Scientist: The target is a UPF0033 domain-containing protein: MKTVELDATGLKCPLPVLKARKALKGLAPGDRLDIRATDPGSPADIRAFCETFGHSLEASEPESGVFLFQILKG

The starting nanobody, numbered sequentially along its chain, is: EVQLVESGGGLVQPGGSLRLSCAASGYVSSIPFDGWYRQAPGKGREFVAAIIFERLISYADSVKGRFTISRDNSKNTVYLQMNSLRAEDTAVYYCAAIDEDDLDYMYWGQGTQVTVSS

Here is the predicted structure of the unmutated complex.
Amino acid sequence: MKTVELDATGLKCPLPVLKARKALKGLAPGDRLDIRATDPGSPADIRAFCETFGHSLEASEPESGVFLFQILKG
Amino acid sequence: EVQLVESGGGLVQPGGSLRLSCAASGYVSSIPFDGWYRQAPGKGREFVAAIIFERLISYADSVKGRFTISRDNSKNTVYLQMNSLRAEDTAVYYCAAIDEDDLDYMYWGQGTQVTVSS
């Protein structure tokens, strides 16, 4: 299992979810992607993406305005 | 190199319908994002609708239930069906796309004018 980190802070929709998908393409099932984002639309975009493509998601907001998405590749 | 050409704009009465088309050429690989944006005089460009990964569809709140985005892959064309048009929908409409080979660059068309006026 490996974990890749991706900084998408400052990027606006649709960039965080596009970059997340690209990073996940390089991973194997069971690997993890931790992505940070600041666009308010990212939680909905990332959640819909994970549900549609079969990944597990844990979302949090460790700082005000900064979202953390911990994605387990399915 | 990706080129986008919009068509289908025009003058229409409130409550009317138009269908915009965005023909694309020069794609090198898959296109993970197809979108429509619009810009009214004196305002910034705003999001209208998008198809992401050919499956996830999103709309701005102001157009939900009235506009429908779709794609015909055989013609490499994206459509925006606009129903129940209102004066506040008046704008230049731009199609946009992101090529998977460069996610940091958005391609834009030249725009098509939609005017809703009685």
């Amino acid at each position: 299992m490996k974990t890749v980190e991706l900084d998408a802070t400052g990027l606006k929709c649709p960039l965080p979810v596009l970059k997340a998908r690209k990073a996940l393409k390089g991973l194997a099932p069971g690997d993890r992607l931790d992505i940070r984002a600041t666009d308010p639309g990212s939680p909905a975009d990332i959640r819909a993406f994970c549900e549609t493509f079969g990944h597990s998601l844990e979302a949090s907001e460790p700082e005000s305005g900064v979202f953390l998405f911990q994605i387990l590749k399915g | 190199e990706v080129q986008l050409v919009e068509s289908g704009g025009g003058l229409v009465q409130p409550g009317g319908s138009l269908r915009l088309s965005c023909a694309a050429s020069g794609y090198v690989s898959s296109i993970p994002f197809d979108g429509w944006y619009r810009q009214a005089p004196g305002k910034g460009r705003e999001f209208v609708a998008a198809i992401i990964f050919e499956r996830l569809i999103s709309y701005a709140d102001s157009v939900k239930g009235r506009f429908t985005i779709s794609r015909d892959n055989s013609k490499n064309t994206v459509y925006l069906q606009m129903n129940s048009l209102r004066a506040e929908d008046t704008a230049v409409y731009y199609c946009a796309a992101i090529d998977e080979d460069d996610l940091d660059y958005m391609y834009w068309g030249q725009g098509t004018q939609v005017t809703v006026s009685s």

Colleague: All structures and binding outcomes here are computed predictions, not measurements.

Scientist: The first variant changes binder Pro32 to Thr, Phe33 to Val, Phe53 to Met and Ile98 to Pro. Together, the old residues touch target Pro14, Val17, Leu18, Arg21, Phe49 and Phe53. Would binding stay the same?

Colleague: No, it is predicted to fall sharply. No reliable pose emerges, and no single mutation can be blamed.

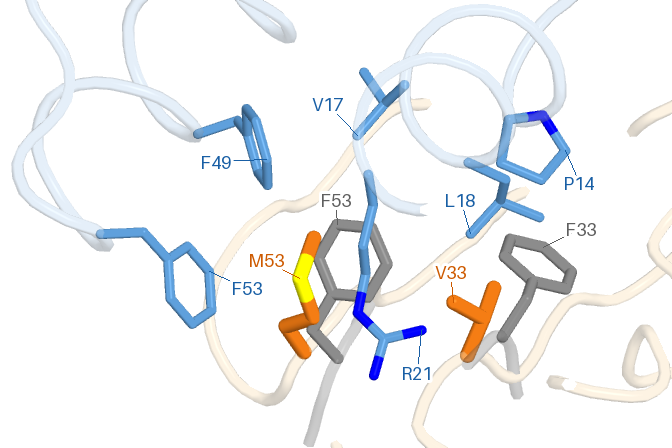
Binder Phe53 to Met and Phe33 to Val (old side chains gray, new orange), with target Pro14, Leu18 and Phe49 in blue. Only one of the repeated predictions is pictured each time, with dashes for its possible hydrogen bonds; the text counts only contacts that most of the models share.

Scientist: Binder Leu103, in CDR3, rests against target Leu18, Lys19 and Lys22. How does Leu103 to Trp rank against the start?

Colleague: The start is predicted to bind more strongly. The variant's pose is uncertain, but tryptophan may be too bulky here.

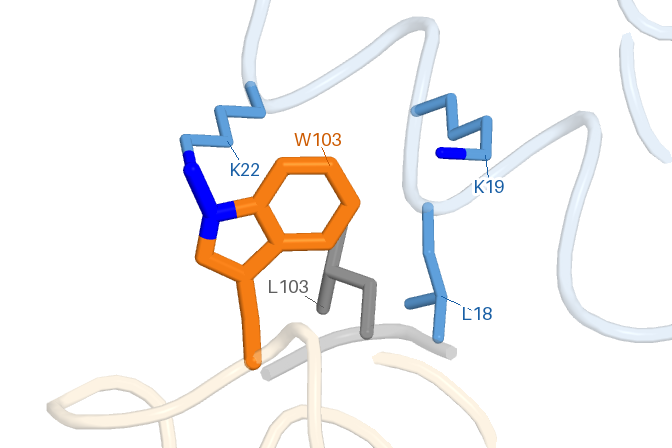
Binder Leu103 to Trp, with target Leu18, Lys19 and Lys22.

Scientist: After Leu103 to Gly, at that same spot, is binding more or less avid?

Colleague: Less avid, the prediction suggests, again without a dependable pose. Glycine presumably gives up leucine's packing against the target's leucine and lysine stems.

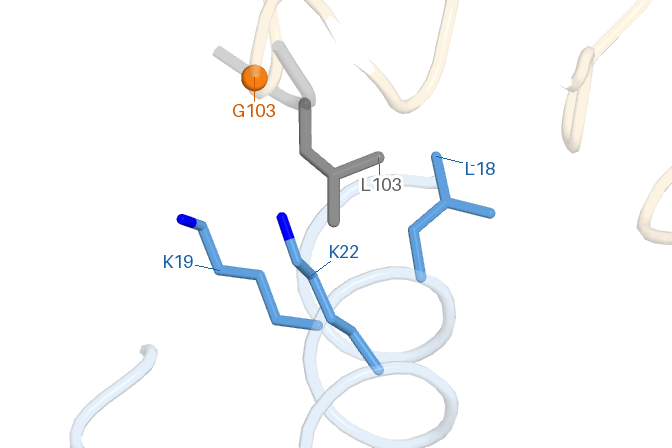
Binder Leu103 to Gly, laid onto the earlier pose, with target Leu18, Lys19 and Lys22.

Scientist: Binder Ser58, in CDR2, has no lasting target contact. Which way does Ser58 to Lys move binding?

Colleague: Steeply upward in the prediction, so this becomes the working design. The lysine reaches target Cys13 and forms a salt bridge with target Asp45. Its length and positive charge probably supply an anchor that serine cannot.

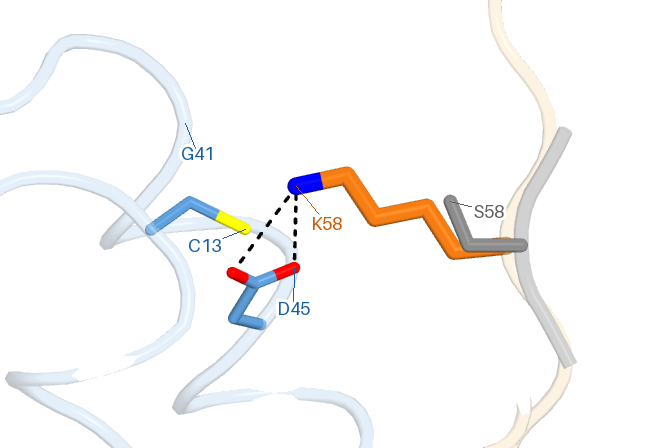
Binder Ser58 to Lys, with target Cys13, Gly41 and Asp45.

Scientist: Next come binder Ser30 to Gly, Phe53 to Leu, Glu54 to Gly and Arg55 to Pro. The phenylalanine touches target Val17, Leu18, Arg21, Phe49 and Phe53, the arginine target Thr52 and Phe53, and the others nothing steadily. Would binding stay the same?

Colleague: Yes, roughly, as modelled, so the working design stands. Leucine keeps all those partners except Val17, and proline keeps both of arginine's, which may explain the tolerance.

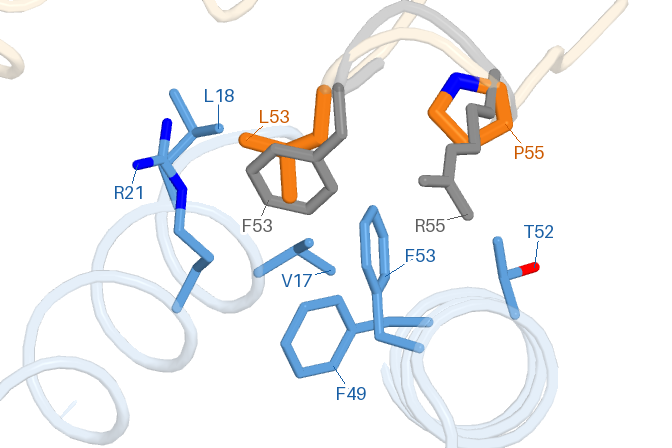
Binder Phe53 to Leu and Arg55 to Pro, with target Leu18, Phe49, Thr52 and Phe53.

Scientist: How does binder Ile52 to Tyr, with Phe53 to Trp and Leu103 to Tyr, rank? Ile52 only grazes target Pro14, Val17 and Leu18, while the other two share target Leu18.

Colleague: The working design has the stronger predicted binding. All three new rings pack against the target, but binder Glu100 and Asp104 lose their salt bridges to target Lys25 and Lys19, respectively. The added bulk may displace CDR3.

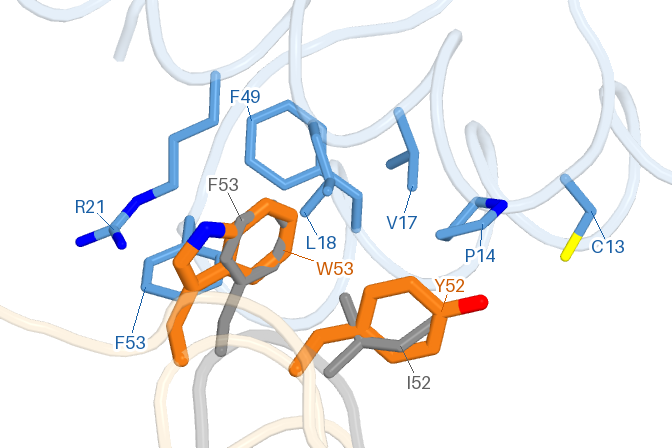
Binder Phe53 to Trp and Ile52 to Tyr, with target Pro14, Val17, Leu18 and Phe49.

Scientist: Now binder Phe33 to Tyr, Phe53 to Leu, Arg55 to Lys and Tyr105 to Lys. Phe33 sits on target Pro14, positions 53 and 55 on the target's helices, and Tyr105 has no steady partner. More or less avid?

Colleague: More avid, by the prediction, and all four carry forward. Tyr33 and Lys55 keep the old partners, while Leu53 releases target Val17. Binder Ile52 settles onto target Pro14, and binder Leu103 leaves target Lys22. These small shifts don't reveal which mutation helps.

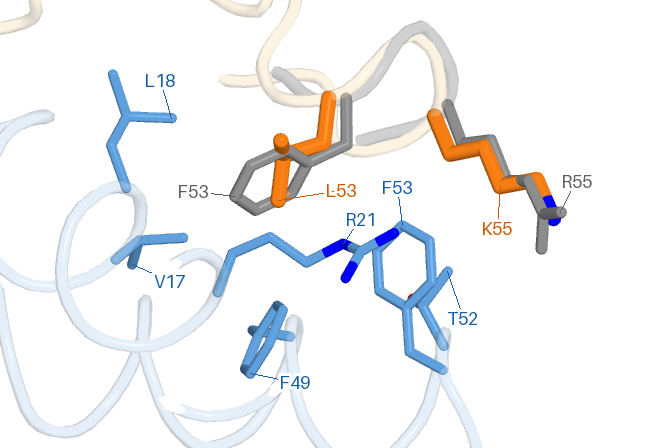
Binder Phe53 to Leu and Arg55 to Lys, with target Val17, Phe49, Thr52 and Phe53.

Scientist: Which direction for binder Pro32 to Phe, Leu53 to Phe and Asp104 to Phe? The first two share target Leu18, and the aspartate pairs with target Lys19.

Colleague: Predicted binding goes down. The rings reach more of the target, including Lys22, Val17 and Leu15, but the salt bridge disappears, and binder Ile52 and Ile98 leave target Pro14. Those losses may outweigh the new packing.

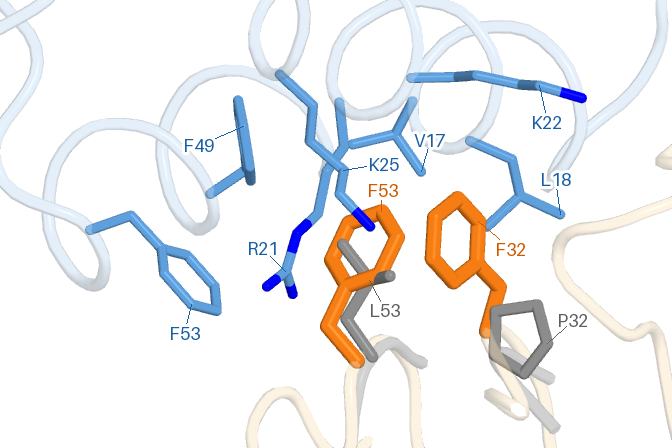
Binder Leu53 to Phe and Pro32 to Phe, with target Leu18, Arg21, Lys22 and Phe49.

Scientist: Binder Tyr33, in CDR1, lies against target Pro14. If Tyr33 to Val were the only difference, would binding hold?

Colleague: No, a large drop is predicted. Valine still touches target Pro14 and adds Leu18, so the contacts alone don't explain it. A flat aromatic face may fit proline's ring much better than a small branched group.

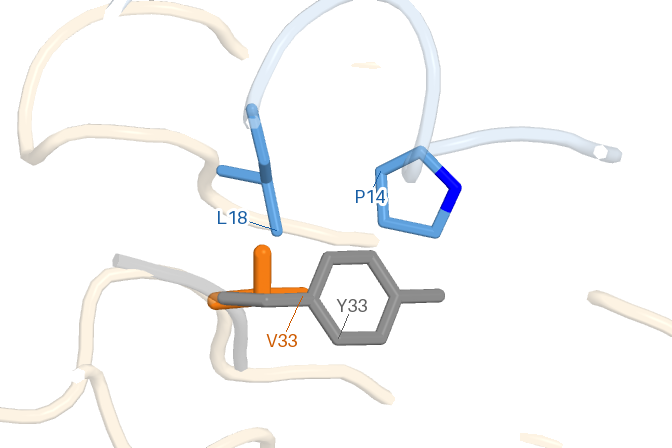
Binder Tyr33 to Val, with target Pro14 and Leu18.

Scientist: Binder Ser30 makes no stable target contact. Which binds more strongly, Ser30 to Gly or the working design?

Colleague: Neither; their predictions look equivalent, and serine stays. Glycine doesn't engage the target either, which is probably why.

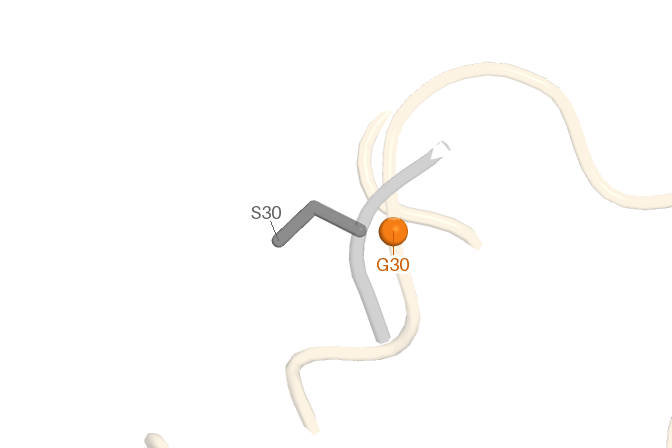
Binder Ser30 to Gly, with no target residue close enough to draw.

Scientist: Take binder Pro32 to Val, Tyr33 to Met and Lys58 to Ile. The old residues meet target Leu18, Pro14, and Cys13 with Asp45, respectively. Tighter or looser?

Colleague: Much looser, as computed. Valine and methionine keep those partners, but isoleucine loses Cys13 and meets Asp45 without a complementary charge. Binder Leu53 also slips off target Leu18 and Phe49. The missing salt bridge and aromatic ring are both plausible causes.

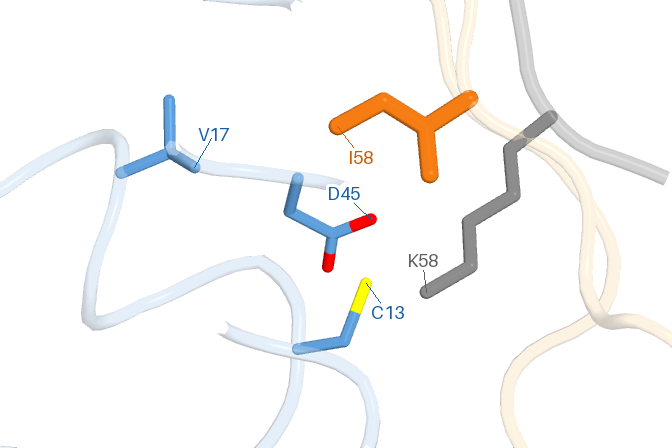
Binder Lys58 to Ile, with target Cys13, Val17 and Asp45.

Scientist: Binder Ile98, in CDR3, spans target Pro14 and Leu18. Which way does Ile98 to Val take binding?

Colleague: Downward, in the prediction. One carbon shorter, valine keeps Leu18 but misses Pro14, suggesting that reach matters here.

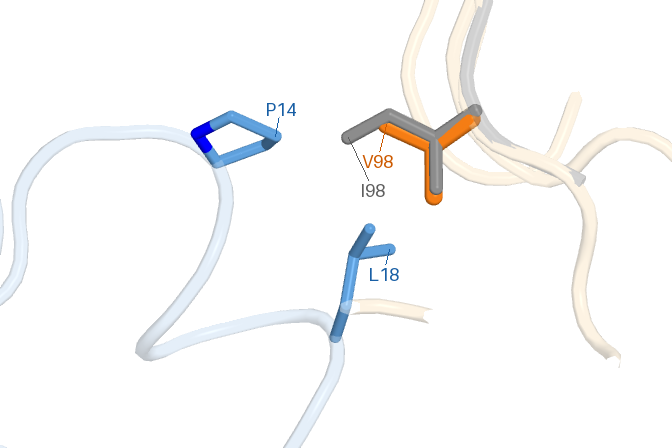
Binder Ile98 to Val, with target Pro14 and Leu18.

Scientist: Consider binder Ile52 to Val, Leu56 to Trp, Lys58 to Arg and Glu100 to Gln. In order, the old residues touch target Pro14; Ala48, Phe49, Thr52 and Phe53; Cys13 and Asp45; and Lys25. Would binding be unchanged?

Colleague: No, it is expected to weaken greatly. Valine loses Pro14, and tryptophan shifts to target Val17, Asp45 and Ala48. Arginine keeps its salt bridge but loses Cys13, while glutamine cannot form one with Lys25. Several losses may add up.

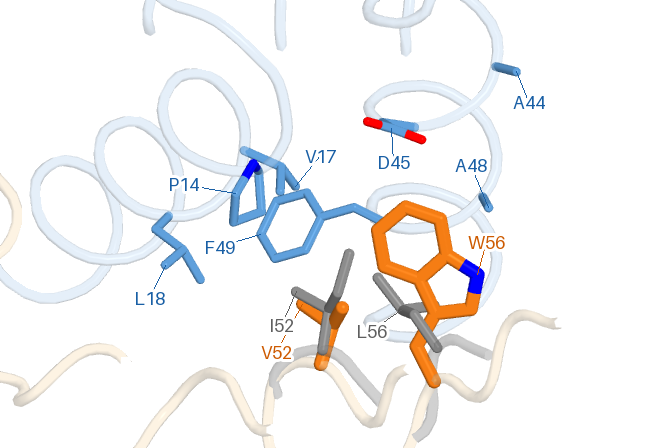
Binder Leu56 to Trp and Ile52 to Val, with target Pro14, Val17, Asp45 and Ala48.

Scientist: How does binder Ser30 to Gly, with Pro32 to Val and Leu56 to Ile, rank? The serine has no steady partner, the proline touches target Leu18, and the leucine target Ala48, Phe49, Thr52 and Phe53.

Colleague: The variant is predicted to bind more strongly and becomes the working design. Valine keeps Leu18, isoleucine keeps only Ala48 and Phe49, and binder Glu100 loses its salt bridge, so contacts don't explain the gain. Since Ser30 to Gly alone looks neutral, the branched residues may simply fit better.

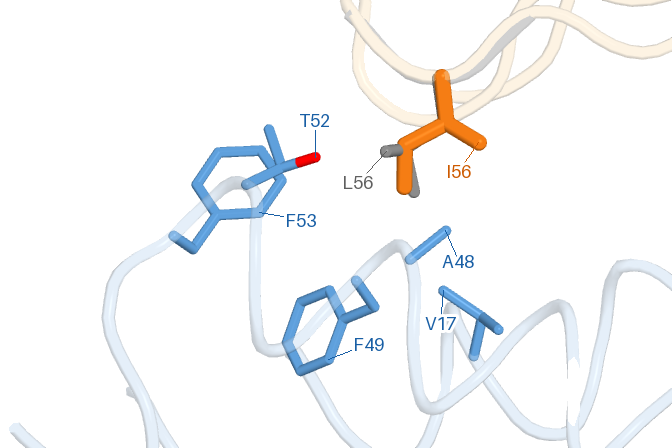
Binder Leu56 to Ile, with target Ala48, Phe49, Thr52 and Phe53.

Scientist: Now binder Tyr33 to Phe, Ile52 to Ala and Leu53 to Phe. The first two touch target Pro14, and the leucine target Leu18, Arg21, Phe49 and Phe53. More or less avid?

Colleague: Far less, as modelled. The phenylalanines keep those partners, but alanine loses steady contact, and binder Lys58 packs less against target Asp45. A gap beside Pro14 is a plausible cause, though this variant doesn't isolate it.

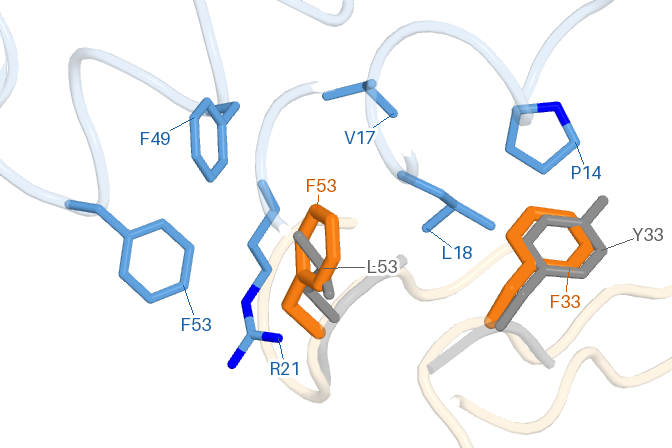
Binder Leu53 to Phe and Tyr33 to Phe, with target Pro14, Val17, Leu18 and Phe49.

Scientist: Which direction for binder Val32 to Ile, Leu53 to Val, Glu100 to Tyr and Leu103 to Ile? The glutamate just brushes target Arg21 and Lys25, while the others gather around target Leu18.

Colleague: Sharply downward, by the prediction. Binder Ile32 keeps its contact, but Val53 loses target Leu18 and Phe49, Ile103 loses target Lys22, and Tyr100 finds no steady partner. Thinner hydrophobic packing probably contributes.

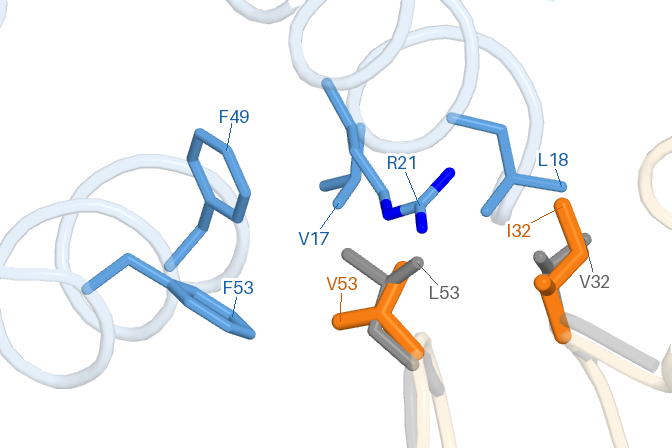
Binder Leu53 to Val and Val32 to Ile, with target Leu18, Arg21, Phe49 and Phe53.

Scientist: Binder Ile98 still spans target Pro14 and Leu18. With Ile98 to Asp alone, would binding stay the same?

Colleague: No, it is predicted to decrease. Aspartate keeps only Leu18, and binder Ile52 also leaves Pro14, although binder Glu100 regains its salt bridge. A short, charged side chain likely suits this nonpolar patch poorly.

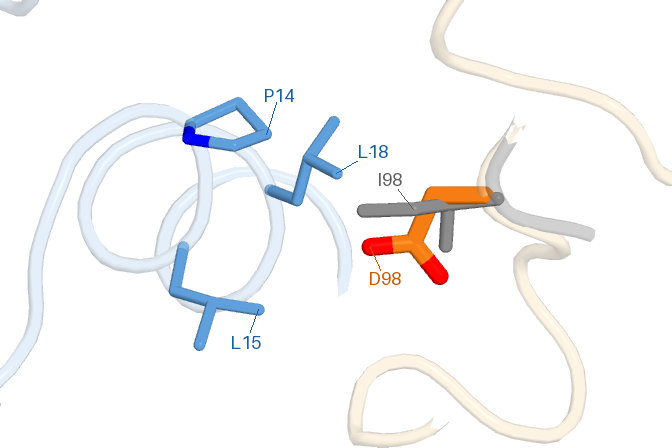
Binder Ile98 to Asp, with target Pro14, Leu15 and Leu18.

Scientist: Which design comes out best overall?

Colleague: The one carrying Ser30 to Gly, Pro32 to Val, Phe33 to Tyr, Phe53 to Leu, Arg55 to Lys, Leu56 to Ile, Ser58 to Lys and Tyr105 to Lys. It has a confidently modelled interface and is predicted to bind far better than the start: EVQLVESGGGLVQPGGSLRLSCAASGYVSGIVYDGWYRQAPGKGREFVAAIILEKIIKYADSVKGRFTISRDNSKNTVYLQMNSLRAEDTAVYYCAAIDEDDLDKMYWGQGTQVTVSS

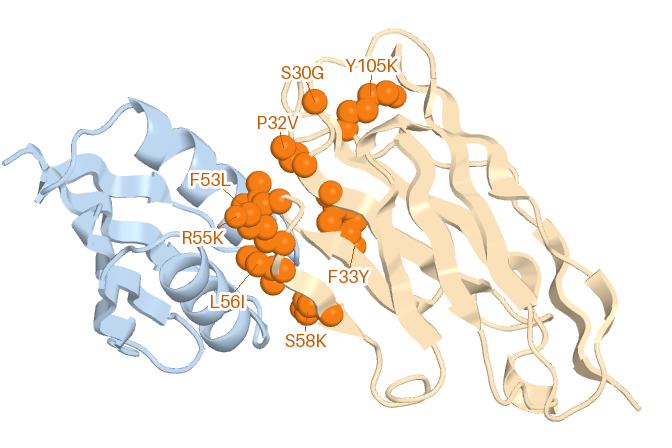
The final complex, with the target pale blue, the binder pale orange and side chains differing from the start as orange spheres.

Scientist: So what does this target want from a binder?

Colleague: The predictions favor lysine at binder position 58, reaching target Cys13 and Asp45. They favor surrounding target Pro14 with an aromatic ring at 33 and isoleucines at 52 and 98. Along the target's helices, they lean toward moderate nonpolar side chains: binder Val32, Leu53 and Leu103 around target Leu18, and binder Ile56 on target Ala48 and Phe49. Binder Asp104 keeps its salt bridge to target Lys19, whereas binder Glu100's appears dispensable.

Single mutations argue against valine at 33, valine or aspartate at 98, and glycine or tryptophan at 103. Preferences at 32, 52, 53, 56 and 104 rest on combined mutations and are less certain. Avoid piling on large rings just to touch more surface, since extra contacts can accompany weaker predicted binding.